The target was a bacterial endonuclease, or possibly one domain of it: MKTTDWTLYIIEAANGHLYTGITTDLTRRLQQHQSGKGARFFASSQAKQVVYQESYPDRSSASRREAAIKKLSRQAKLDLIASSISQSR

The starting binder was a nanobody (VHH), numbered here sequentially along its chain: QVQLVESGGALVQPGGSLRLSCAASGFTFGLTQDRWYRQAPGKEREWVATINAVGGAPAYEDSVKGRFTISRDDARNTVYLQMNSLKPEDTAVYYCAKIRFYYGSTETTTSWGQGTQVTVSS

Backbone model:
């Protein structure tokens, strides 16, 4: 049995663009993106913060979700992110 | 302080069905993920099913696929596990867990229920 879950994440870049990925260590992966050692997506705009996460017990489940999220429009991604933020109650 | 209470566990014959409930109380904010785990006597707790608060396909451990269905009722703040075609090897204490994710952070927190006993026996 795997000892570590797979995390599906969305990172907002400084220019507002949204990057979707998966990892077993979100803290380390965010640091890699922020330091320029991660995805090429961040070469022209710095990784700012994690704005969305989901957790899966194996890579294949996380990968299927990643692919599905990558097919969403920008507005659909923003709607997904917004639904994850508690405003009150 | 989120509190989780499982219910619905019972003694049932092989081939039978049960629906487990996990009622949450207390303030909950942010993205959450709900999971069911189970622990048979003398065995380690194992993952059974996962569902996210904001959609996405549920995920299941291979041995329960096609027999178990996880679902949510947001109005009742309750997560369900519908268990069909039950087998003796499904006998276990079933636990729900709620994982909270925080916007702008890589941190999470997990809350656990106390468990409900499911026994599948002739």

The site of interest centred on a strand of the target running from Gln49 to Tyr56, followed by a loop at Pro57. Around it lay helical stretches bearing Leu26, Thr27 and Leu30, Arg65, and Ser83 and Ser84, along with loop residues such as Asp5, Ile85 and Arg89. An exposed strand can offer a partner both its side chains and its backbone hydrogen-bonding groups.

Each trial made one or more swaps in the binder's loops, the CDRs, and was compared with the best design so far, called the parent. All structures and binding effects came from computation, not measurement.

## Trial 1: R35K and G56Y

R35K exchanged one positive side chain for another in CDR1, and G56Y put an aromatic ring into CDR2. The starting design had no reliable placement on the target, so neither old residue had contacts to assign. Once these swaps were in, predicted affinity was lower. The variant could not be placed reliably either, which left the loss unexplained.

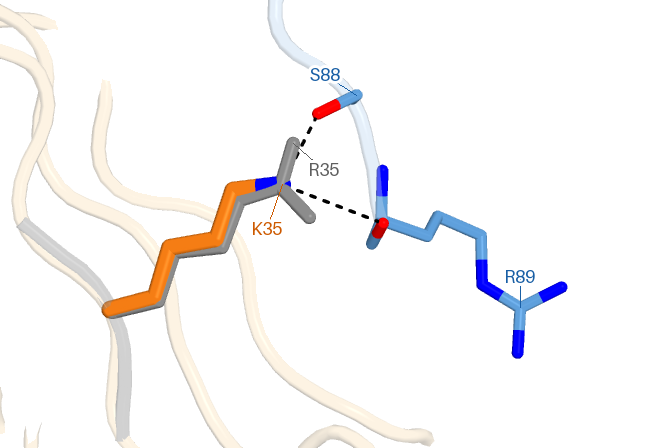
R35K beside target Ser88 and Arg89, with the old binder laid onto the new pose, the old side chain gray, the new one orange and the target's residues blue. These views use one predicted model apiece and draw its polar contacts as dashes; some don't hold up in repeat predictions, and the text doesn't count them.

## Trial 2: G104L, S105T and T106L

G104L, S105T and T106L made three small CDR3 residues, whose partners were unknown, bulkier and more hydrophobic. In a word, the prediction was worse. No dependable pose emerged. Glycine allows backbone shapes that leucine disfavors, but the three effects could not be separated.

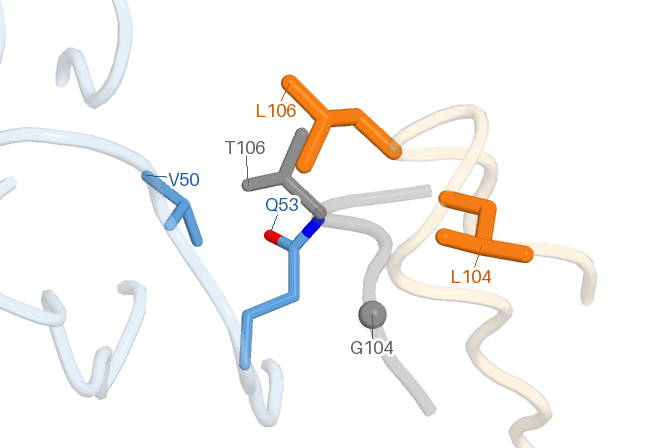
T106L and G104L near target Val50 and Gln53, with the old binder laid onto the new pose.

## Trial 3: F29L and S105G

F29L removed a ring from CDR1, and S105G removed a side chain from CDR3, again at positions without established contacts. For this variant, binding was expected to be weaker than the parent's. Its position on the target was too uncertain to suggest why.

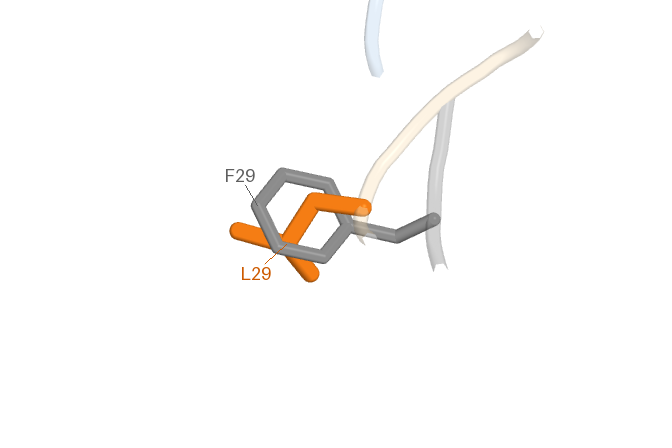
F29L, with the old binder laid onto the new pose and no target residue near enough to draw.

## Trial 4: F101L

F101L replaced a flat CDR3 ring, whose contacts were undefined, with a branched hydrophobic side chain. This swap went down as a predicted regression. The pose stayed doubtful, though the result suggested that hydrophobic character alone was not enough at this position.

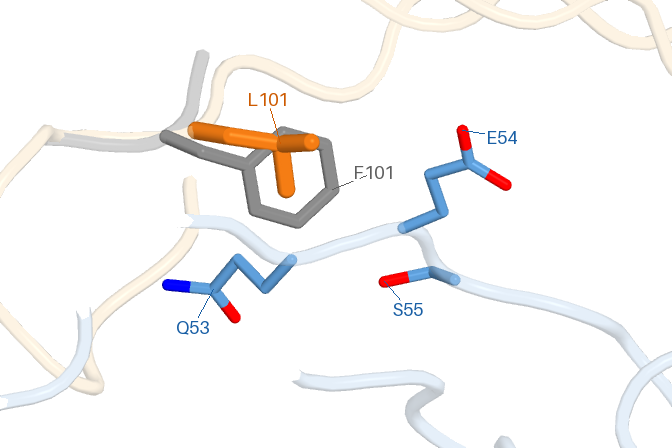
F101L beside target Gln53, Glu54 and Ser55.

## Trial 5: F27W and S105W

F27W and S105W put tryptophan, the largest side chain, into CDR1 and CDR3 at positions with no known partners. The computed verdict was detrimental. Extra aromatic surface did not settle the binder into a pose, and neither swap could be blamed individually.

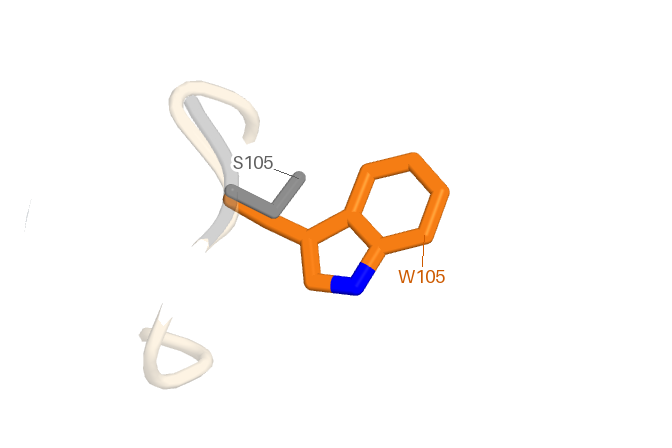
S105W, with no target residue close enough to be shown.

## Trial 6: F101G

F101G removed the side chain of binder Phe101 altogether, with its contacts still undefined. The result was modelled as a looser binder than the parent. There was no trustworthy interface to inspect, but since leucine and glycine had both lost ground, the ring itself plausibly mattered.

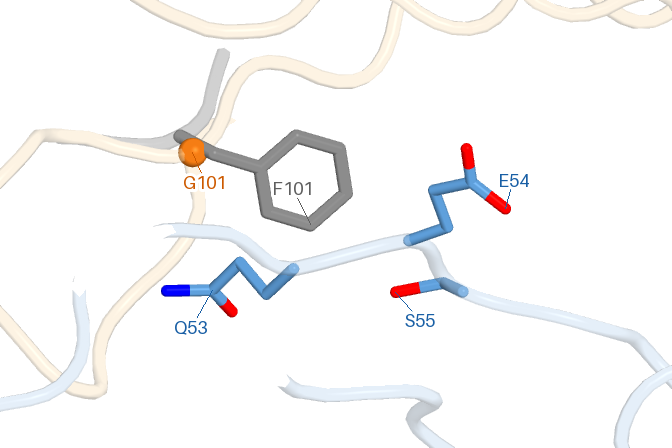
F101G beside target Gln53, Glu54 and Ser55.

## Trial 7: Y103W

Y103W enlarged a CDR3 ring of unknown contacts and removed its hydroxyl. With tryptophan in the sequence, predicted affinity fell. The variant's placement was unreliable, so no particular clash could be held responsible.

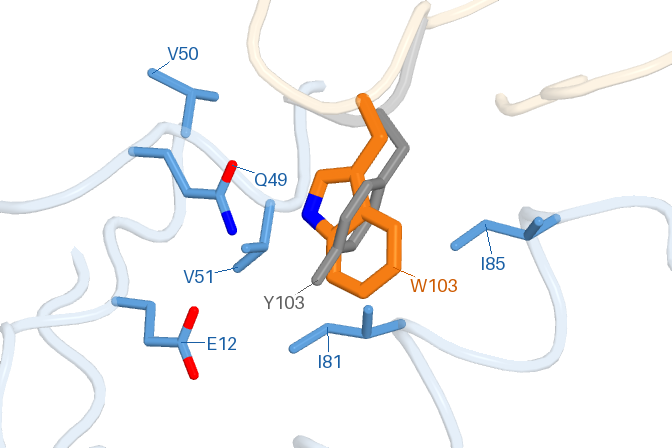
Y103W among target Glu12, Gln49, Val50, Val51, Ile81 and Ile85.

## Trial 8: F29L and F101L

F29L and F101L turned phenylalanines in CDR1 and CDR3, neither with assigned partners, into leucines. The one-word summary of the prediction was worse. No clear pose appeared. The result agreed with that of F101L alone and said little about binder position 29.

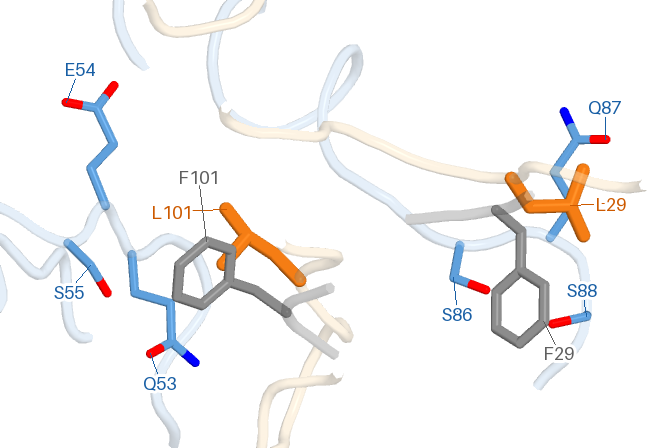
F101L and F29L, with target Gln53 to Ser55 and Ser86 to Ser88.

## Trial 9: T28E, Y103Q and S105L

T28E added a negative charge to CDR1, while Y103Q traded a ring for an amide and S105L added hydrophobic bulk in CDR3. What the old residues touched was unknown. The variant was expected to bind more weakly than the parent, and its uncertain pose offered no explanation.

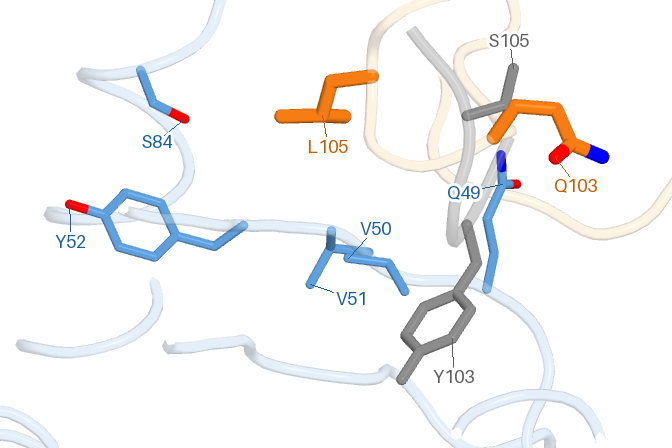
Y103Q and S105L near target Gln49 to Tyr52 and Ser84, with the old binder laid onto the new pose.

## Trial 10: T28W, Q33S and N52Y

T28W and N52Y added rings to CDR1 and CDR2, and Q33S shortened a polar CDR1 side chain, all at positions without defined contacts. The calculation registered a step back from the parent. This variant also lacked a convincing placement, and the starting design remained the parent.

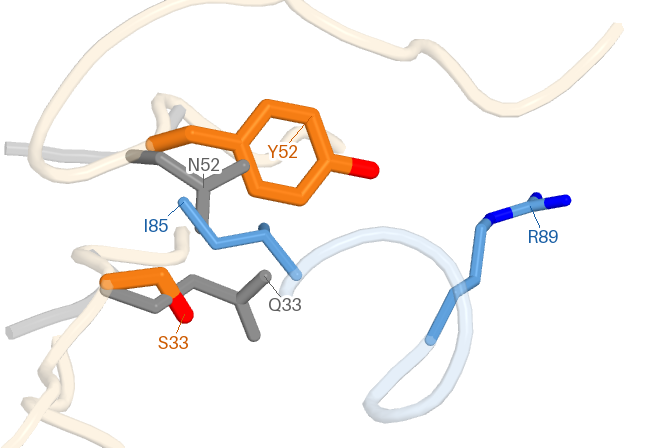
N52Y and Q33S near target Ile85 and Arg89, with the old binder laid onto the new pose.

## Trial 11: L31N

L31N replaced a CDR1 leucine, which had no assignable contacts, with a polar residue of similar size. The computed verdict was beneficial, and this variant became the parent.

The binder now took up a well-defined pose. Its Asn31 hydrogen-bonded to the backbone of target Gln53 and rested against target Ser84. An amide can satisfy a strand's exposed backbone groups, whereas leucine can only cover them. That bond probably helped fix the binder's position along the strand.

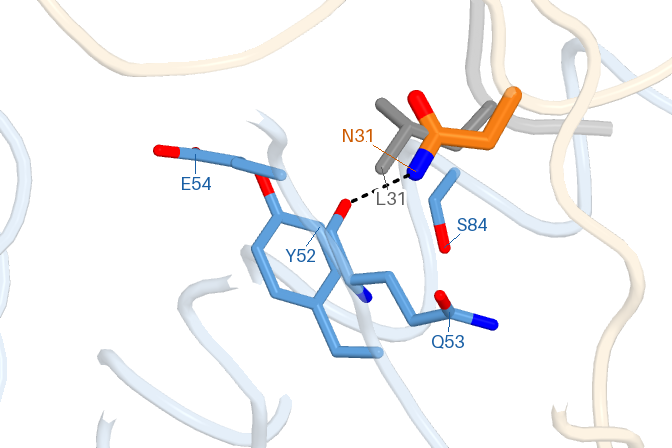
L31N beside target Tyr52, Gln53, Glu54 and Ser84.

## Trial 12: F101Y

F101Y added a hydroxyl to binder Phe101, whose ring lay across target Gln53, Glu54 and Ser55. The resulting binder was predicted to be about as tight as the parent, and the swap was not kept.

Tyr101 still lay on target Gln53 and Glu54, and it hydrogen-bonded to both the backbone and side chain of target Ser55. Meanwhile, binder Gln33 lost its packing against that serine. This loss, or the cost of stripping water from the hydroxyl, may have cancelled the benefit of the new bonds.

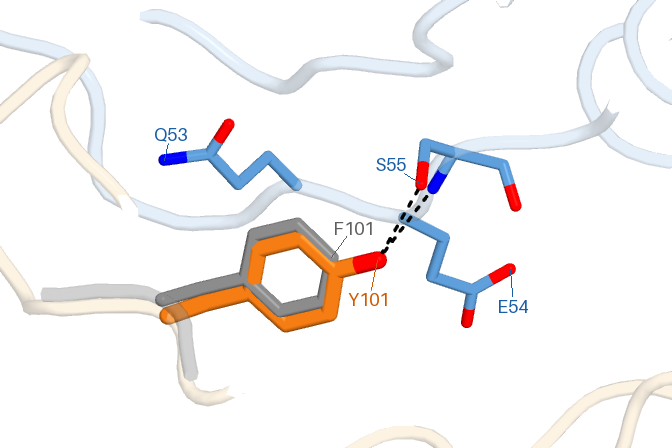
F101Y beside target Gln53, Glu54 and Ser55.

## Trial 13: Y103W

Y103W was now tried in the Asn31 parent, where binder Tyr103 leaned on target Val51 and Ile85. Once the swap was made, predicted affinity was lower. The pose became uncertain again. Tryptophan suits hydrophobic neighbours chemically, so its size or shape was the likelier problem.

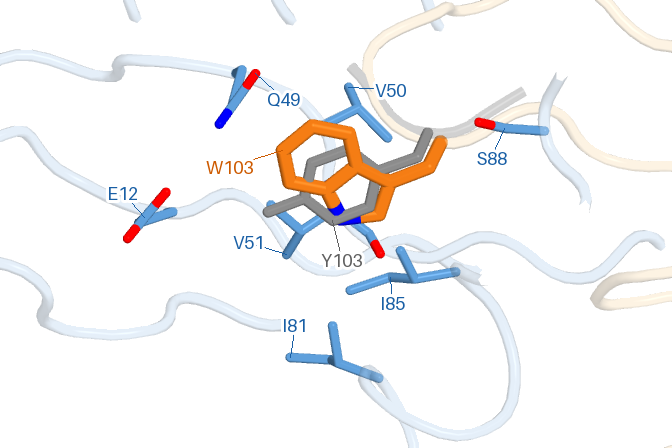
Y103W among target residues including Val50, Val51, Ile81 and Ile85.

## Trial 14: G30R and N31L

G30R replaced a CDR1 glycine whose backbone bonded to that of target Gln87. N31L restored leucine where asparagine met the target's Gln53 backbone and Ser84. Put in a word, the predicted outcome was worse.

The binder no longer had a dependable placement. Losing the Asn31 amide was a likely cause, given trial 11, although the arginine could also have contributed.

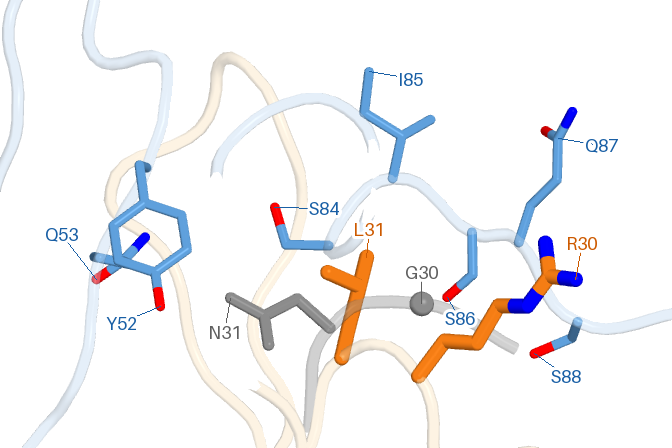
N31L and G30R beside target Tyr52, Gln53 and Ser84 to Ser88.

## Trial 15: G56E, F101Y and T108S

G56E put an acid in CDR2, where glycine only grazed target Glu54, Tyr56 and Arg65. F101Y again modified the ring lying over target Gln53 to Ser55, and T108S trimmed a CDR3 threonine that brushed target Gln53. For this variant, binding was expected to be far stronger than the parent's, and all three swaps were carried forward.

Tyr101 made the same bonds to target Ser55 as in trial 12, while binder Glu56 and Ser108 had no lasting contact with the target. Elsewhere, binder Asn31 gained packing against target Tyr52, and binder Gln33 gained packing against target Glu54 and a hydrogen bond to Ser55. Binder Asn52 lost its bond to target Tyr56, and binder Val54 left target Tyr52 and Ser83.

Because F101Y alone had been neutral, the gain needed at least one of the other swaps, with or without the tyrosine. They may have acted indirectly, by letting CDR1 sit better on the strand.

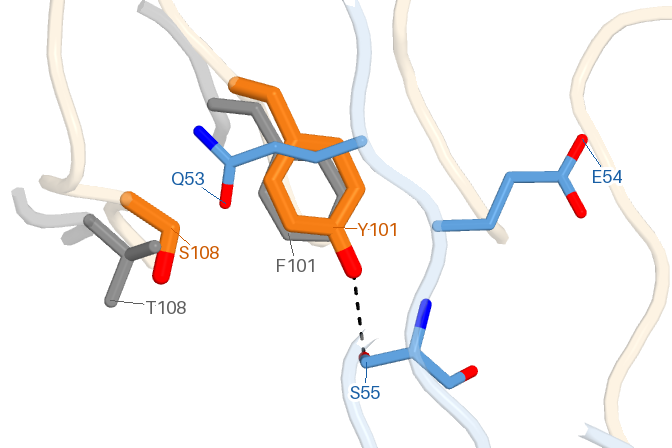
F101Y and T108S beside target Gln53, Glu54 and Ser55.

## Trial 16: N52I and A57L

N52I and A57L made CDR2 more hydrophobic. Binder Asn52 had hydrogen-bonded to target Glu54, and binder Ala57 had sat against target Arg65. The pair went down as a large predicted regression.

Ile52 touched Glu54 but could not bond to it, and Leu57 found no steady partner. Binder Val54 picked up target Leu80, but binder Gln33 and Tyr37 lost their packing against target Glu54 and Met1, respectively. Covering a carboxylate while removing its hydrogen-bond partner was probably costly, and leucine may not have fitted where alanine had. Neither swap was tested alone.

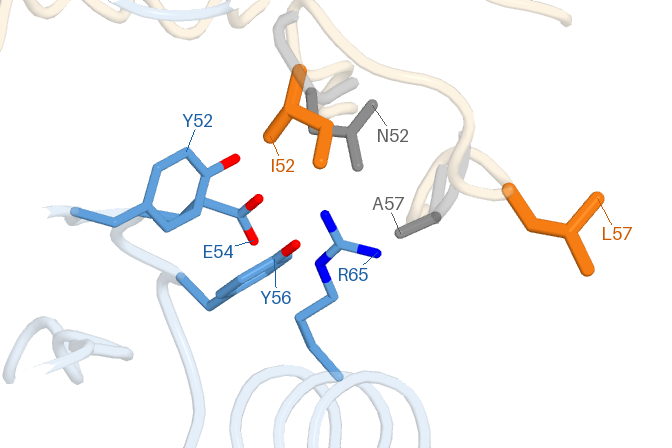
N52I and A57L beside target Tyr52, Glu54, Tyr56 and Arg65.

## Trial 17: G30A and Y103V

G30A added a methyl group to binder Gly30, which in this parent only skimmed target Ser84. Y103V shrank the residue lying against target Val51 and Ile85. The modelled verdict was beneficial, and both swaps passed into the parent.

Val103 kept the contact with Val51 but not Ile85, and Ala30 lightly touched Ser84 and Ile85. In CDR2, binder Ala53 and Val54 settled against target Ser84 and Ser83, respectively. A smaller residue at 103 may have allowed closer seating, which would fit the losses with tryptophan. Alanine might equally have helped by stiffening CDR1.

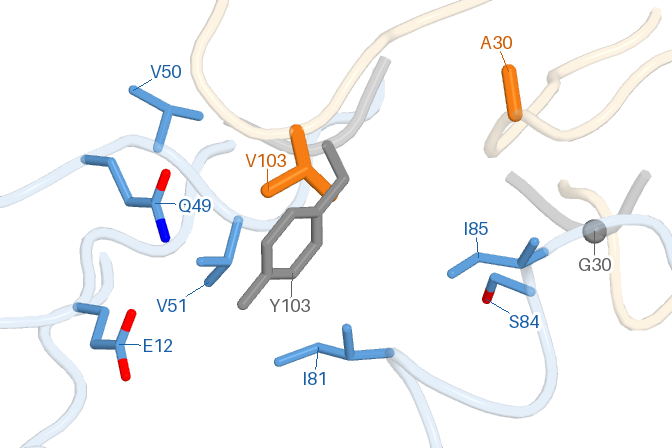
Y103V and G30A among target residues including Val51, Ile81, Ser84 and Ile85.

## Trial 18: N31L, A57G and Y101L

N31L replaced the amide that bonded to the target's Gln53 backbone and touched its Tyr52 and Ser84. A57G removed the methyl against target Arg65, and Y101L replaced the tyrosine that covered target Gln53 and Glu54 and bonded to Ser55. The result was predicted to be a far looser binder than the parent.

No reliable pose survived. Two side chains that bonded to the strand's backbone had gone at once, which was the probable reason, though the share of each swap was unknown.

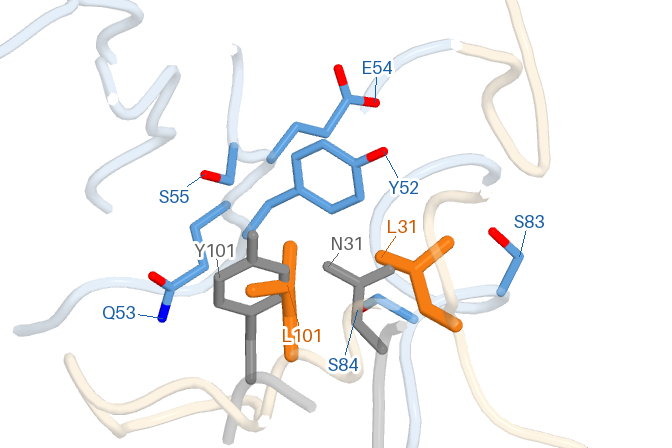
N31L and Y101L beside target Tyr52 to Ser55, Ser83 and Ser84.

## Trial 19: T28N and R35L

T28N changed a CDR1 threonine in marginal contact with target Ser88. R35L replaced an arginine that formed a salt bridge with target Asp5, bonded to the backbone and side chain of target Ser55, and lay against target Pro57. With both swaps in place, predicted affinity was far lower.

Asn28 made no steady contact, and Leu35 scarcely reached Ser55. The binder shifted: its Asn31 lost target Tyr52 and the Gln53 backbone bond, its Gln33 lost a bond to target Ser55, and its Trp112 came against target Thr3. The arginine had probably held this network in register, although it was not swapped alone.

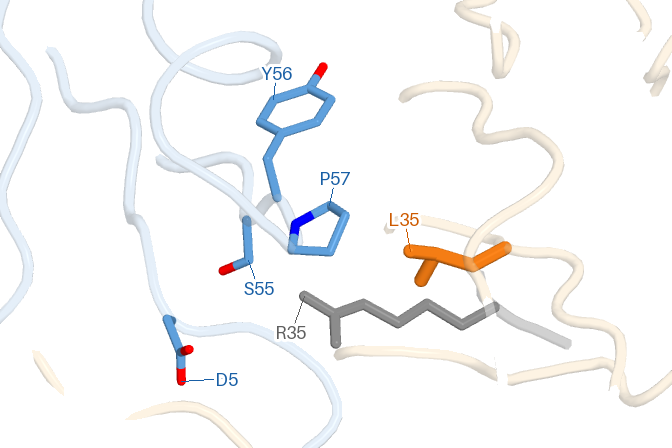
R35L beside target Asp5, Ser55, Tyr56 and Pro57.

## What the target wanted

The best design came from trial 17 and carried G30A, L31N, G56E, F101Y, Y103V and T108S. It had a confidently modelled interface and was predicted to bind far better than the start.

Its sequence was: QVQLVESGGALVQPGGSLRLSCAASGFTFANTQDRWYRQAPGKEREWVATINAVGEAPAYEDSVKGRFTISRDDARNTVYLQMNSLKPEDTAVYYCAKIRYYVGSTESTTSWGQGTQVTVSS

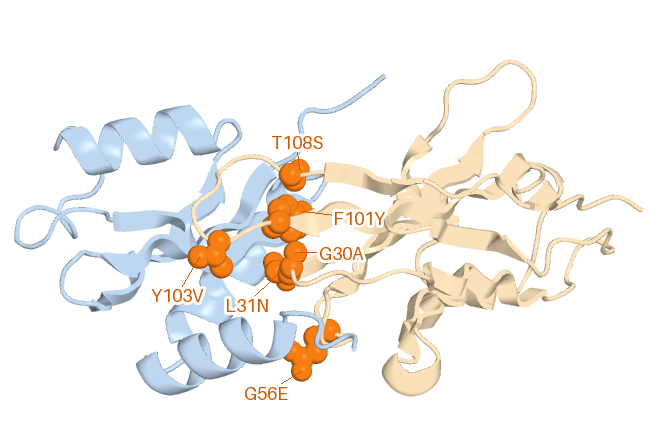
The whole final complex, with the target pale blue, the binder pale orange and the side chains that differ from the start as orange spheres.

The predictions favored polar side chains that could bond to the target's strand, especially its backbone. Binder position 31 did best with asparagine facing target Gln53, the only gain traced to a single swap. Binder Gln33, Arg35 and Tyr101 converged on target Ser55, with the arginine also pairing with target Asp5. Position 101 favored an aromatic ring, with phenylalanine and tyrosine about equal when compared directly.

Around this core, the favored design used modest side chains. Binder Asn52 bonded to target Glu54, while binder Ala53, Val54, Ala57 and Val103 fitted against target Ser84, Ser83, Arg65 and Val51, respectively. The backbones of binder Gly104 and Ser105 bonded to target Val50 and Gln53, and binder Thr106 met the helix around target Thr27. These roles rested mostly on the modelled structure, without single swaps to test them.

The predictions argued against leucine at binder position 31, leucine or glycine at 101, and tryptophan at 103. On the weaker evidence of combined swaps, they also argued against replacing Arg35 or adding hydrophobic bulk at 52, 57 and 104 to 106. Overall, they favored keeping the hydrogen bonds to the strand and surrounding them with compact side chains.